The target was a ribosomal protein of the L7Ae family from Clostridia, or possibly one domain of it: MKDNFLQFLALTKGAGKLIEGYNKCEEKIKHGKVFLCILSKSLSENSYKKFKNLCEKKNIKYIYDYDKEELGSILGRKEINVLGVIDSNMSTRLMEIYNANQNNRG

The starting binder was a nanobody: DVQLQASGGGSVQAGGSLRLSCVASQNIENFLGMGWYRQVPGSQRERVALIVRSKAFYAGSVEGRFTISRDNAKNSIYLQMNNLKPEDSAVYYCRALLEGIYWGQGTQVTVSS

Here is the predicted structure of the unmutated complex.
Amino acid sequence: MKDNFLQFLALTKGAGKLIEGYNKCEEKIKHGKVFLCILSKSLSENSYKKFKNLCEKKNIKYIYDYDKEELGSILGRKEINVLGVIDSNMSTRLMEIYNANQNNRG
Amino acid sequence: DVQLQASGGGSVQAGGSLRLSCVASQNIENFLGMGWYRQVPGSQRERVALIVRSKAFYAGSVEGRFTISRDNAKNSIYLQMNNLKPEDSAVYYCRALLEGIYWGQGTQVTVSS
């Protein structure tokens, strides 16, 4: 059985290690420590480029694969466009799960 | 592993209709999300229609014209595309979300003016 990225993301929220929301994540990237960003495919092109550039400038990895309703559903919200992981170990684990699942794109 | 087989593409004149089908290799009741994306050369794939849990969501450009539906008994989703426009021309992909994201092969939709 493969590990589930969105289920582990929900665990990250439950641990208090997930920043949720466009403005909160922008501020945390600029002024704090974020290890992984999750950007919804529903973001406008300008907003995506903004966060992509912020993440690259700060050497923060980002994932751009899920839609706002998928992210919202697993987190108990209607939708969400930007998420930030503020724990190094959980970020590493999320990236391991993400990469393992990418290898199954048949 | 999840296999997705999309079909139903083709050529139609503007104002016409097409129905896309996507059959999954396993029980789609277990998927968090399943839907349709489309891509024109040189662009990223964009969401067209998506079912998450039991709710349907649409891109603004297709709302009112396209309808996504699900048939659990056939492990299938469908996209009914009405009043097609030339800007709807693209390769349409079925996408499923389970432990990760799975993509089907694309099916070409071509709408001539």
């Amino acid at each position: 059985m493969k590990d589930n990225f969105l289920q582990f993301l929900a665990l990250t929220k439950g641990a208090g290690k997930l920043i949720e929301g466009y403005n909160k994540c922008e501020e945390k990237i600029k002024h704090g420590k974020v290890f992984l960003c999750i950007l919804s495919k529903s973001l406008s092109e300008n907003s995506y480029k903004k966060f992509k550039n912020l993440c690259e400038k700060k050497n923060i990895k980002y994932i751009y694969d899920y839609d706002k309703e998928e992210l919202g559903s697993i987190l108990g919200r209607k939708e969400i466009n930007v998420l930030g992981v503020i724990d190094s170990n959980m970020s590493t684990r999320l990236m391991e799960i993400y990469n393992a699942n990418q290898n199954n794109r048949g | 592993d999840v296999q997705l087989q999309a079909s139903g593409g083709g050529s139609v004149q503007a104002g016409g209709s097409l129905r896309l089908s996507c059959v999954a290799s396993q029980n789609i009741e277990n998927f968090l999300g399943m839907g349709w994306y489309r891509q024109v050369p040189g662009s990223q794939r964009e969401r067209v229609a998506l079912i998450v849990r039991s709710k349907a969501f649409y891109a603004g450009s297709v709302e009112g014209r396209f309808t996504i539906s699900r048939d659990n008994a056939k492990n299938s989703i469908y996209l009914q595309m009405n009043n097609l426009k030339p800007e709807d021309s693209a390769v349409y992909y079925c996408r499923a979300l389970l432990e990760g994201i799975y993509w089907g092969q694309g099916t070409q939709v071509t709408v001539s003016s």

The site comprised the target's acidic stretch from Asp65 to Glu70, nearby Ser73, and residues near both ends of its chain. Nanobody framework residues Tyr37 and Arg47 met target Asp67, with Arg47 also forming a salt bridge to target Glu69. CDR2 lay over target Asp67, Glu69, Glu70 and Ser73. In CDR3, Arg95 formed a salt bridge with target Glu70, while Leu97 and Ile101 rested on target Tyr66.

Residues are numbered sequentially along each chain, without an antibody numbering scheme. All structures and outcomes here were computed, and none was measured. Each step began from the best design so far, called the parent.

The first step changed binder glycine 33 to serine and glutamate 99 to asparagine, and the design ranked better. In CDR1, Gly33 had only grazed target Glu70, whereas Ser33 lay against it and formed a hydrogen bond. In CDR3, Asn99 kept a backbone hydrogen bond to target Asn101 but gave up contacts with target Lys2, Asn4 and Phe5. Binder Leu97 also left target Leu6. A hydroxyl suits a carboxylate, but neither swap could be credited alone. Both were carried forward.

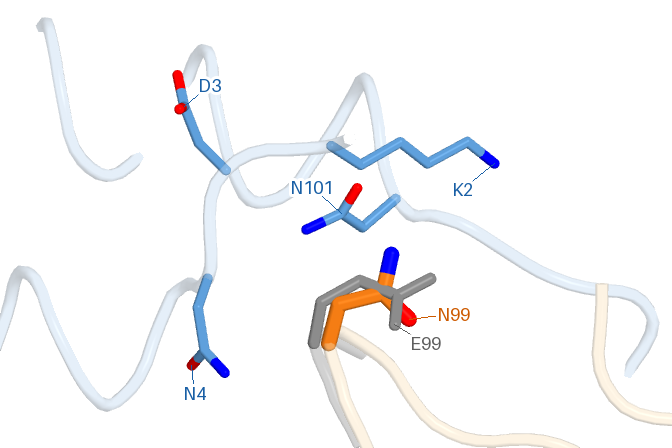
Glutamate 99 to asparagine near target Lys2, Asp3, Asn4 and Asn101, with the old side chain gray, the new one orange and target residues blue. Each close-up shows one of several predicted models, with close polar atoms joined by dashes; the description keeps to bonds found in a majority of the models.

Swapping arginine 53 to histidine in CDR2 made the nanobody far less likely to bind, by the model. Arg53 had formed a hydrogen bond to target Ser73, and the variant could not be placed reliably. Histidine is shorter and mostly neutral, so lost reach or charge near an acidic surface may have mattered.

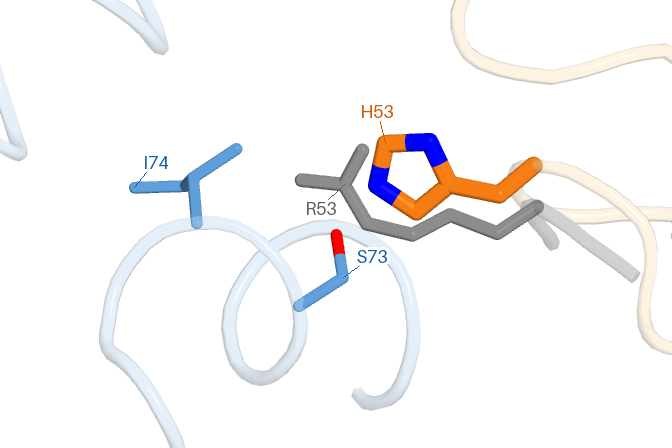
Arginine 53 to histidine beside target Ser73 and Ile74.

Changing tyrosine 102 to leucine in CDR3 lowered the ranking. The tyrosine had just brushed target Asn103, and leucine found no consistent partner. So faint a contact explained little of the decline.

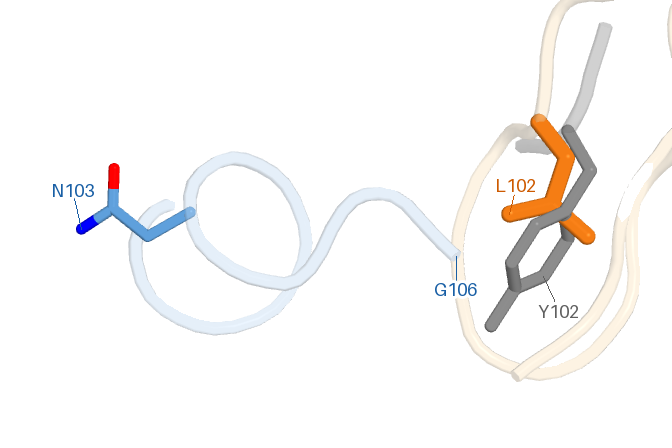
Tyrosine 102 to leucine near target Asn103 and Gly106.

The next step paired binder leucine 50 to glutamate with isoleucine 101 to arginine, and was predicted to destabilize the complex greatly. Leu50 had lain against target Asp67 and Glu70, and Ile101 against target Asp65 and Tyr66. No dependable arrangement emerged for the variant. Repulsion between the new glutamate and the target's carboxylates was plausible, although the two swaps could not be separated.

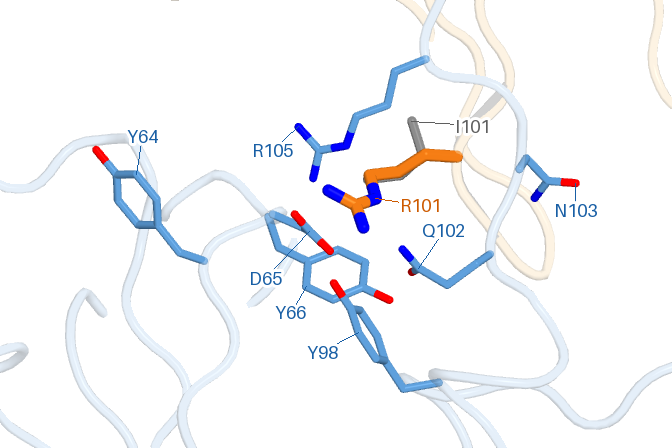
Isoleucine 101 to arginine, overlaid on the parent's pose, among target residues including Asp65, Tyr66 and Arg105.

Together, arginine 53 to phenylalanine and phenylalanine 57 to tyrosine in CDR2 ranked far worse. The nanobody adopted a different pose, with position 53 leaving target Ser73 for target Lys61, Thr92 and Met95. Binder Tyr57 made no lasting contact, whereas Phe57 had rested on target Glu69. The new packing therefore belonged to a different interface, and neither swap could be blamed alone.

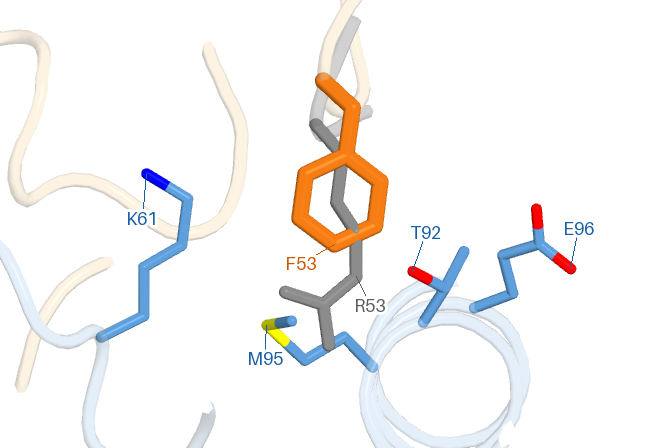
Arginine 53 to phenylalanine near target Lys61, Thr92, Met95 and Glu96, with the parent overlaid on the new pose.

Leucine 97 to glutamate, in CDR3, was expected to reduce affinity sharply. The leucine had sat against target Tyr66 and Glu70, and without it the model found no convincing placement. The swap probably both removed a nonpolar partner for the tyrosine ring and set one negative charge beside another.

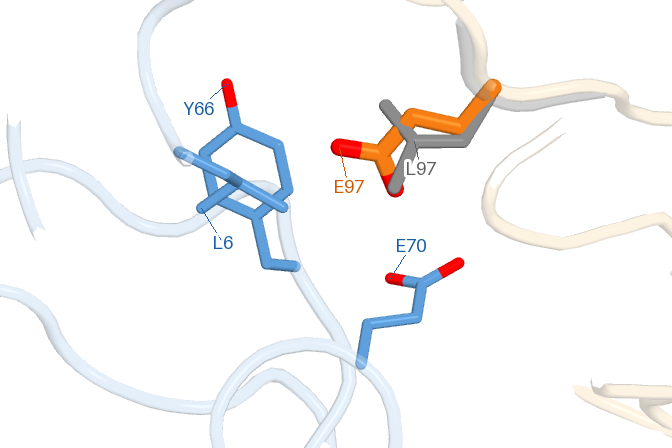
Leucine 97 to glutamate, overlaid on the parent's pose, beside target Leu6, Tyr66 and Glu70.

A single swap of binder arginine 53 to valine ranked lower. The pose changed, and the hydrogen bond to target Ser73 gave way to contact with target Met95. Like histidine and phenylalanine, valine lacks the long, positively charged side chain that may have helped hold CDR2 at the acidic site.

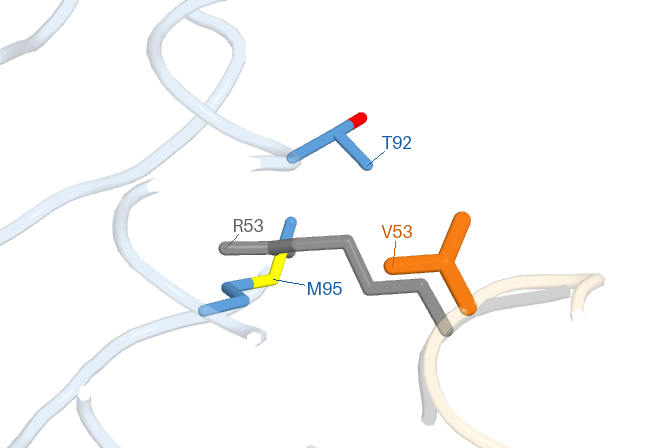
Arginine 53 to valine near target Thr92 and Met95, with the parent overlaid on the new pose.

With asparagine 99 to glycine in CDR3, the design ranked far worse. The backbone hydrogen bond to target Asn101 survived, but neighboring binder Leu98 lost its own to target Asn4. Glycine allows a backbone much more freedom and may have loosened the loop, though the contacts alone hardly accounted for so large a fall.

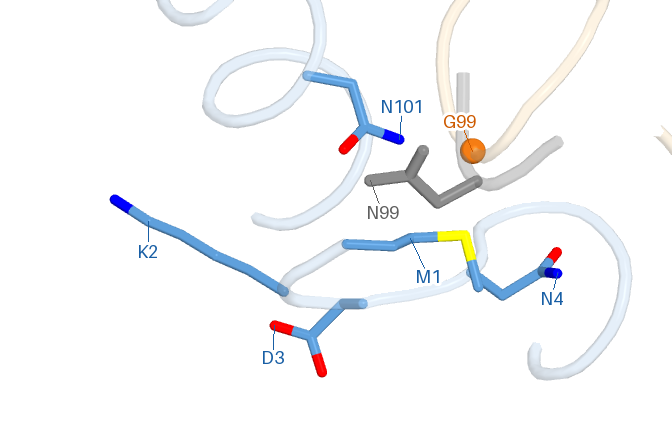
Asparagine 99 to glycine near target Met1, Lys2, Asp3, Asn4 and Asn101.

Phenylalanine 57 to asparagine, in CDR2, left the ranking about level. Asparagine lay against target Glu69 as the ring had, while binder Lys55 came close to the similarly charged target Lys78. The contact with Glu69 apparently did not require an aromatic side chain. The parent was retained.

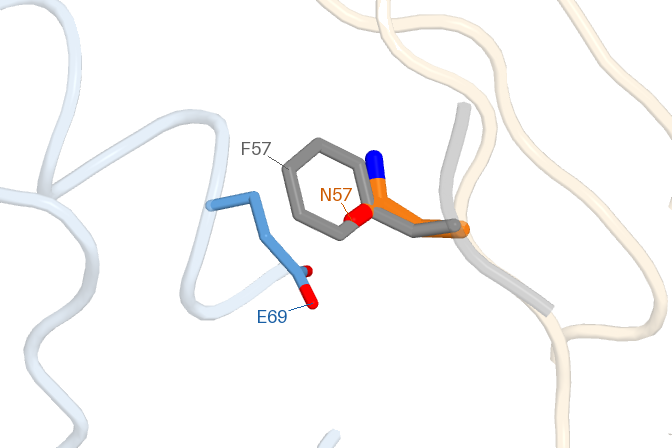
Phenylalanine 57 to asparagine beside target Glu69.

After leucine 50 to asparagine, also in CDR2, the nanobody was about as likely to bind as its parent, by the model. Packing against target Asp67 and Glu70 was exchanged for a hydrogen bond to Asp67, and binder Leu98 lost its backbone bond to target Asn4. An amide can donate to a carboxylate without bringing negative charge, so gains and losses may have balanced. The swap was not kept.

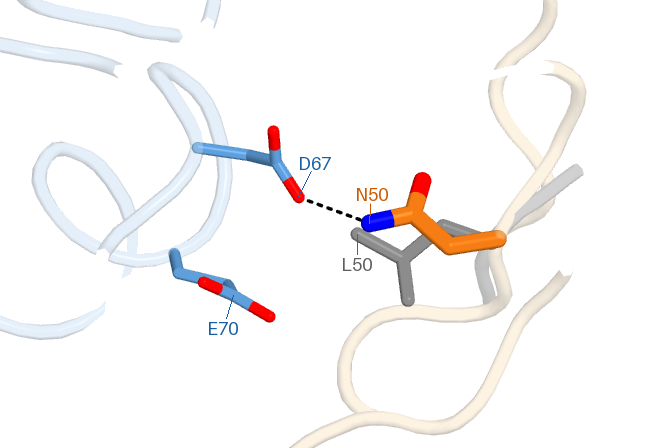
Leucine 50 to asparagine beside target Asp67 and Glu70.

In CDR1, leucine 32 to valine was predicted to destabilize the complex. Leucine had made glancing contact with target Leu6, Glu70 and Ser73. Valine settled against Leu6, but binder Arg53 lost its hydrogen bond to target Ser73. The shorter, branched side chain may have improved its own packing at a neighboring loop's expense.

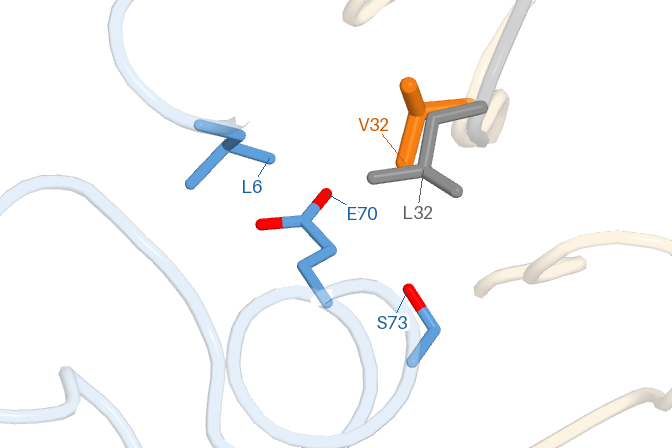
Leucine 32 to valine near target Leu6, Glu70 and Ser73.

Swapping isoleucine 101 to threonine in CDR3 gave a lower rank. Isoleucine had rested on target Asp65 and Tyr66, whereas threonine only skimmed those two and target Asn104. Threonine is similarly branched but smaller and more polar, which suggested that nonpolar bulk was useful here.

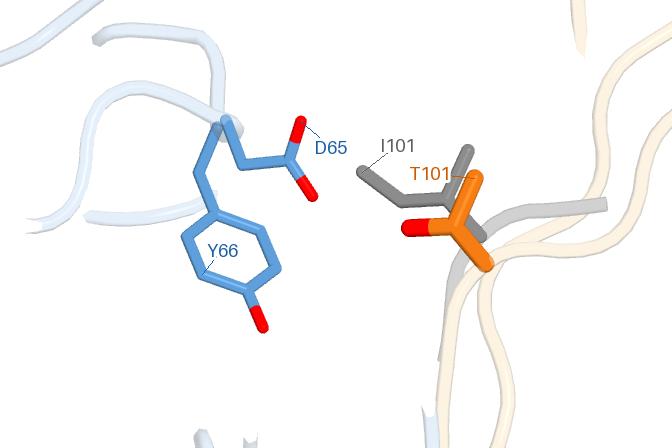
Isoleucine 101 to threonine beside target Asp65 and Tyr66.

Phenylalanine 57 to histidine, in CDR2, was expected to enhance affinity. The new ring lay on target Glu69 as the old one had, and binder Arg53 lost its hydrogen bond to target Ser73, so the contacts showed no obvious gain. Histidine combines a flat ring with a hydrogen-bond donor, and this may suit a carboxylate better than phenylalanine's ring or asparagine's donor alone. His57 became part of the parent.

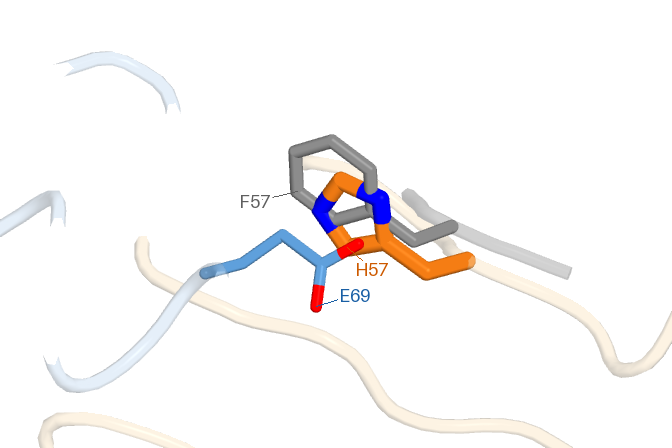
Phenylalanine 57 to histidine beside target Glu69.

The following step changed valine 52 to histidine in the same loop, and the design ranked higher. Position 52 stayed against target Glu69 and Glu70, but contacts shifted elsewhere. Binder Gln44 reached target Tyr48, binder Arg47 gained a salt bridge with target Asp67, and binder Leu97 met target Asp3. Meanwhile binder Leu50 left target Glu70, and the backbone bonds from binder Leu98 and Asn99 to target Asn4 and Asn101, respectively, disappeared. The larger, polar ring may have seated the nanobody more favorably on the acidic stretch. This swap was carried forward.

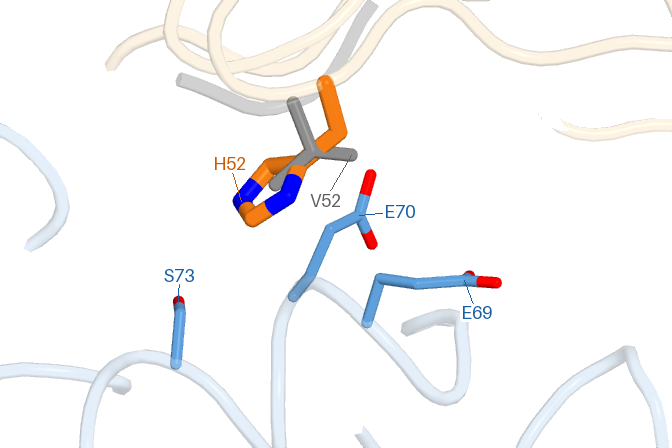
Valine 52 to histidine near target Glu69, Glu70 and Ser73.

Asparagine 30 to leucine, in CDR1, made binding far less likely, by the model. The asparagine had scarcely reached target Lys2, yet the variant had no reliable pose. That marginal contact did not explain the result, and an effect on the loop's shape was one possibility.

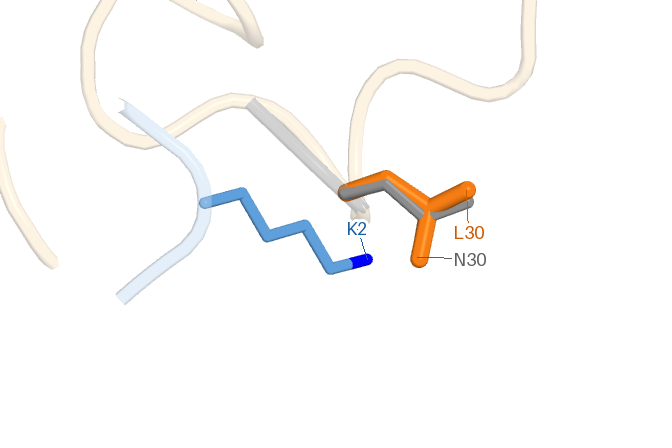
Asparagine 30 to leucine, overlaid on the parent's pose, near target Lys2.

Changing binder arginine 53 to threonine produced a far worse ranking. In this parent the arginine only brushed target Ser73. Threonine had no regular partner, and binder Asn99 lost a hydrogen bond that it had been making to the backbone of target Asn4. Since arginine mattered even without its bond to Ser73, its charge seemed a better explanation for the decline with all four replacements.

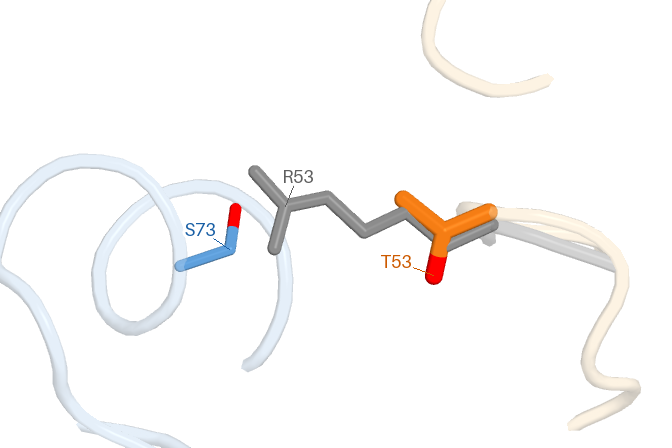
Arginine 53 to threonine near target Ser73.

In CDR3, glycine 100 to serine was predicted to destabilize the complex severely. The backbone of Gly100 had formed a hydrogen bond with target Asp3, and the serine variant could not be positioned with any certainty. Glycine permits turns that other residues find strained, so a side chain may have distorted the loop or crowded the target.

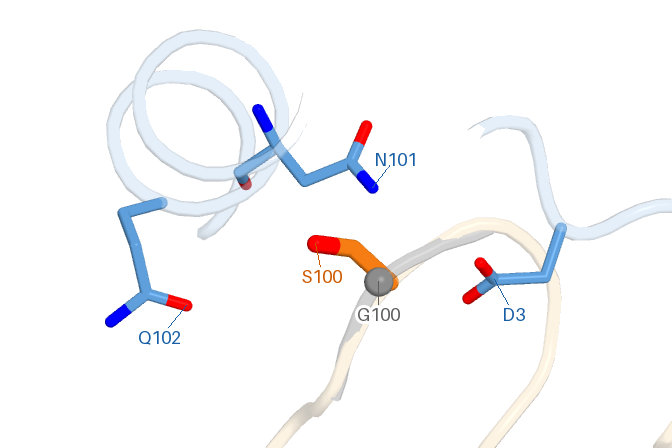
Glycine 100 to serine, overlaid on the parent's pose, near target Asp3, Asn101 and Gln102.

Serine 33 to threonine, in CDR1, ranked far lower. Serine had nestled against target Glu70 and formed a hydrogen bond with it, while the variant yielded no trustworthy arrangement. Threonine retains the hydroxyl, so its extra methyl group probably did not fit.

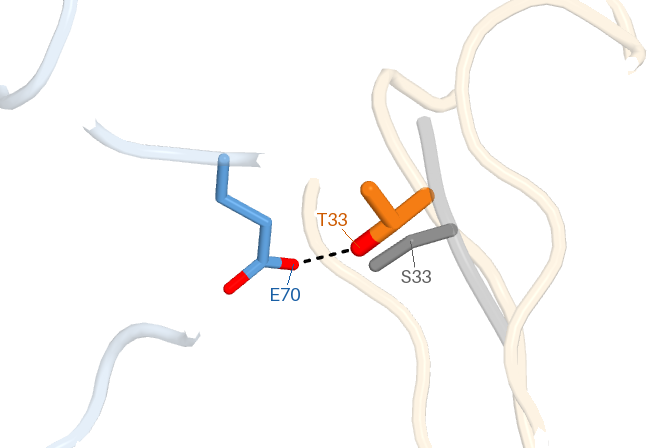
Serine 33 to threonine beside target Glu70.

Swapping asparagine 99 to tryptophan in CDR3 was expected to reduce affinity greatly. The indole lay against target Lys2, but the hydrogen bond to the backbone of target Asn4 was gone. Taken with the glycine result, this suggested that the loop favored a modest polar side chain over either extreme of size.

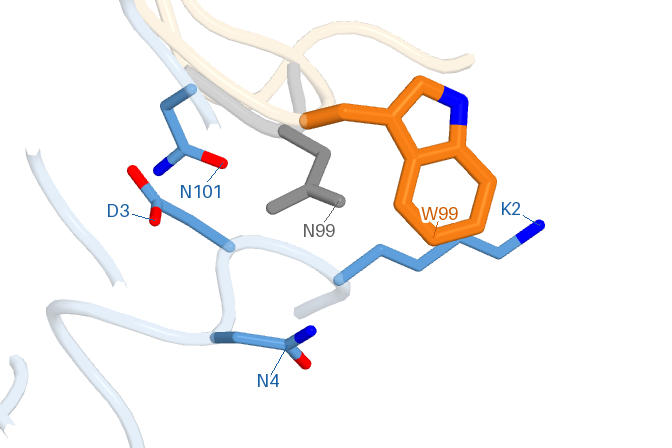
Asparagine 99 to tryptophan near target Lys2, Asp3, Asn4 and Asn101.

The best design overall carried Ser33, His52, His57 and Asn99: DVQLQASGGGSVQAGGSLRLSCVASQNIENFLSMGWYRQVPGSQRERVALIHRSKAHYAGSVEGRFTISRDNAKNSIYLQMNNLKPEDSAVYYCRALLNGIYWGQGTQVTVSS

It ranked far better than the starting nanobody, and its interface was predicted with confidence.

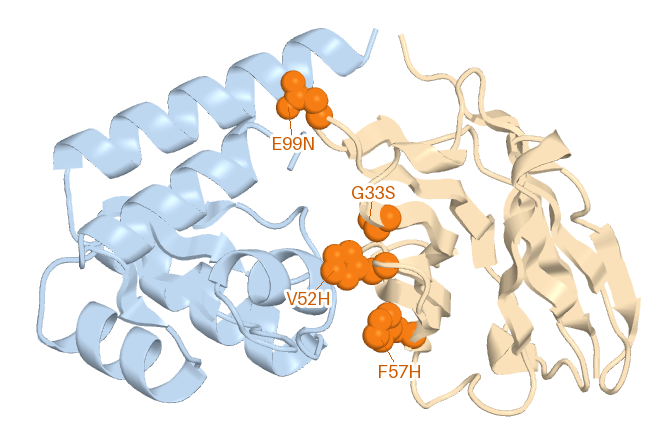
The final complex, with the target pale blue, the binder pale orange and the side chains that differ from the start as orange spheres.

For this target, the predictions favored a binder that met the acidic stretch with positive charges and hydrogen-bond donors. Binder Arg47 paired with target Asp67 and Glu69, binder Arg95 with target Glu70, and binder Tyr37 donated to target Asp67. Histidines at binder positions 52 and 57 lay over the target's glutamates, with His57 forming a hydrogen bond to Glu69 in the final model. A small serine at binder position 33 suited target Glu70, and arginine was preferred at 53 despite little direct contact.

In CDR3, the predictions favored nonpolar Leu97 and Ile101 against target Tyr66, with binder Asn99 and Gly100 bonding to the target's N-terminal segment. They also supported keeping binder Asn30, Leu32 and Tyr102, the last two of which ended against target Met1 and Arg105. In the binder, they disfavored an acid at 97, added bulk at 33 or 100, glycine or tryptophan at 99, a smaller polar residue at 101, and every tested replacement of Arg53.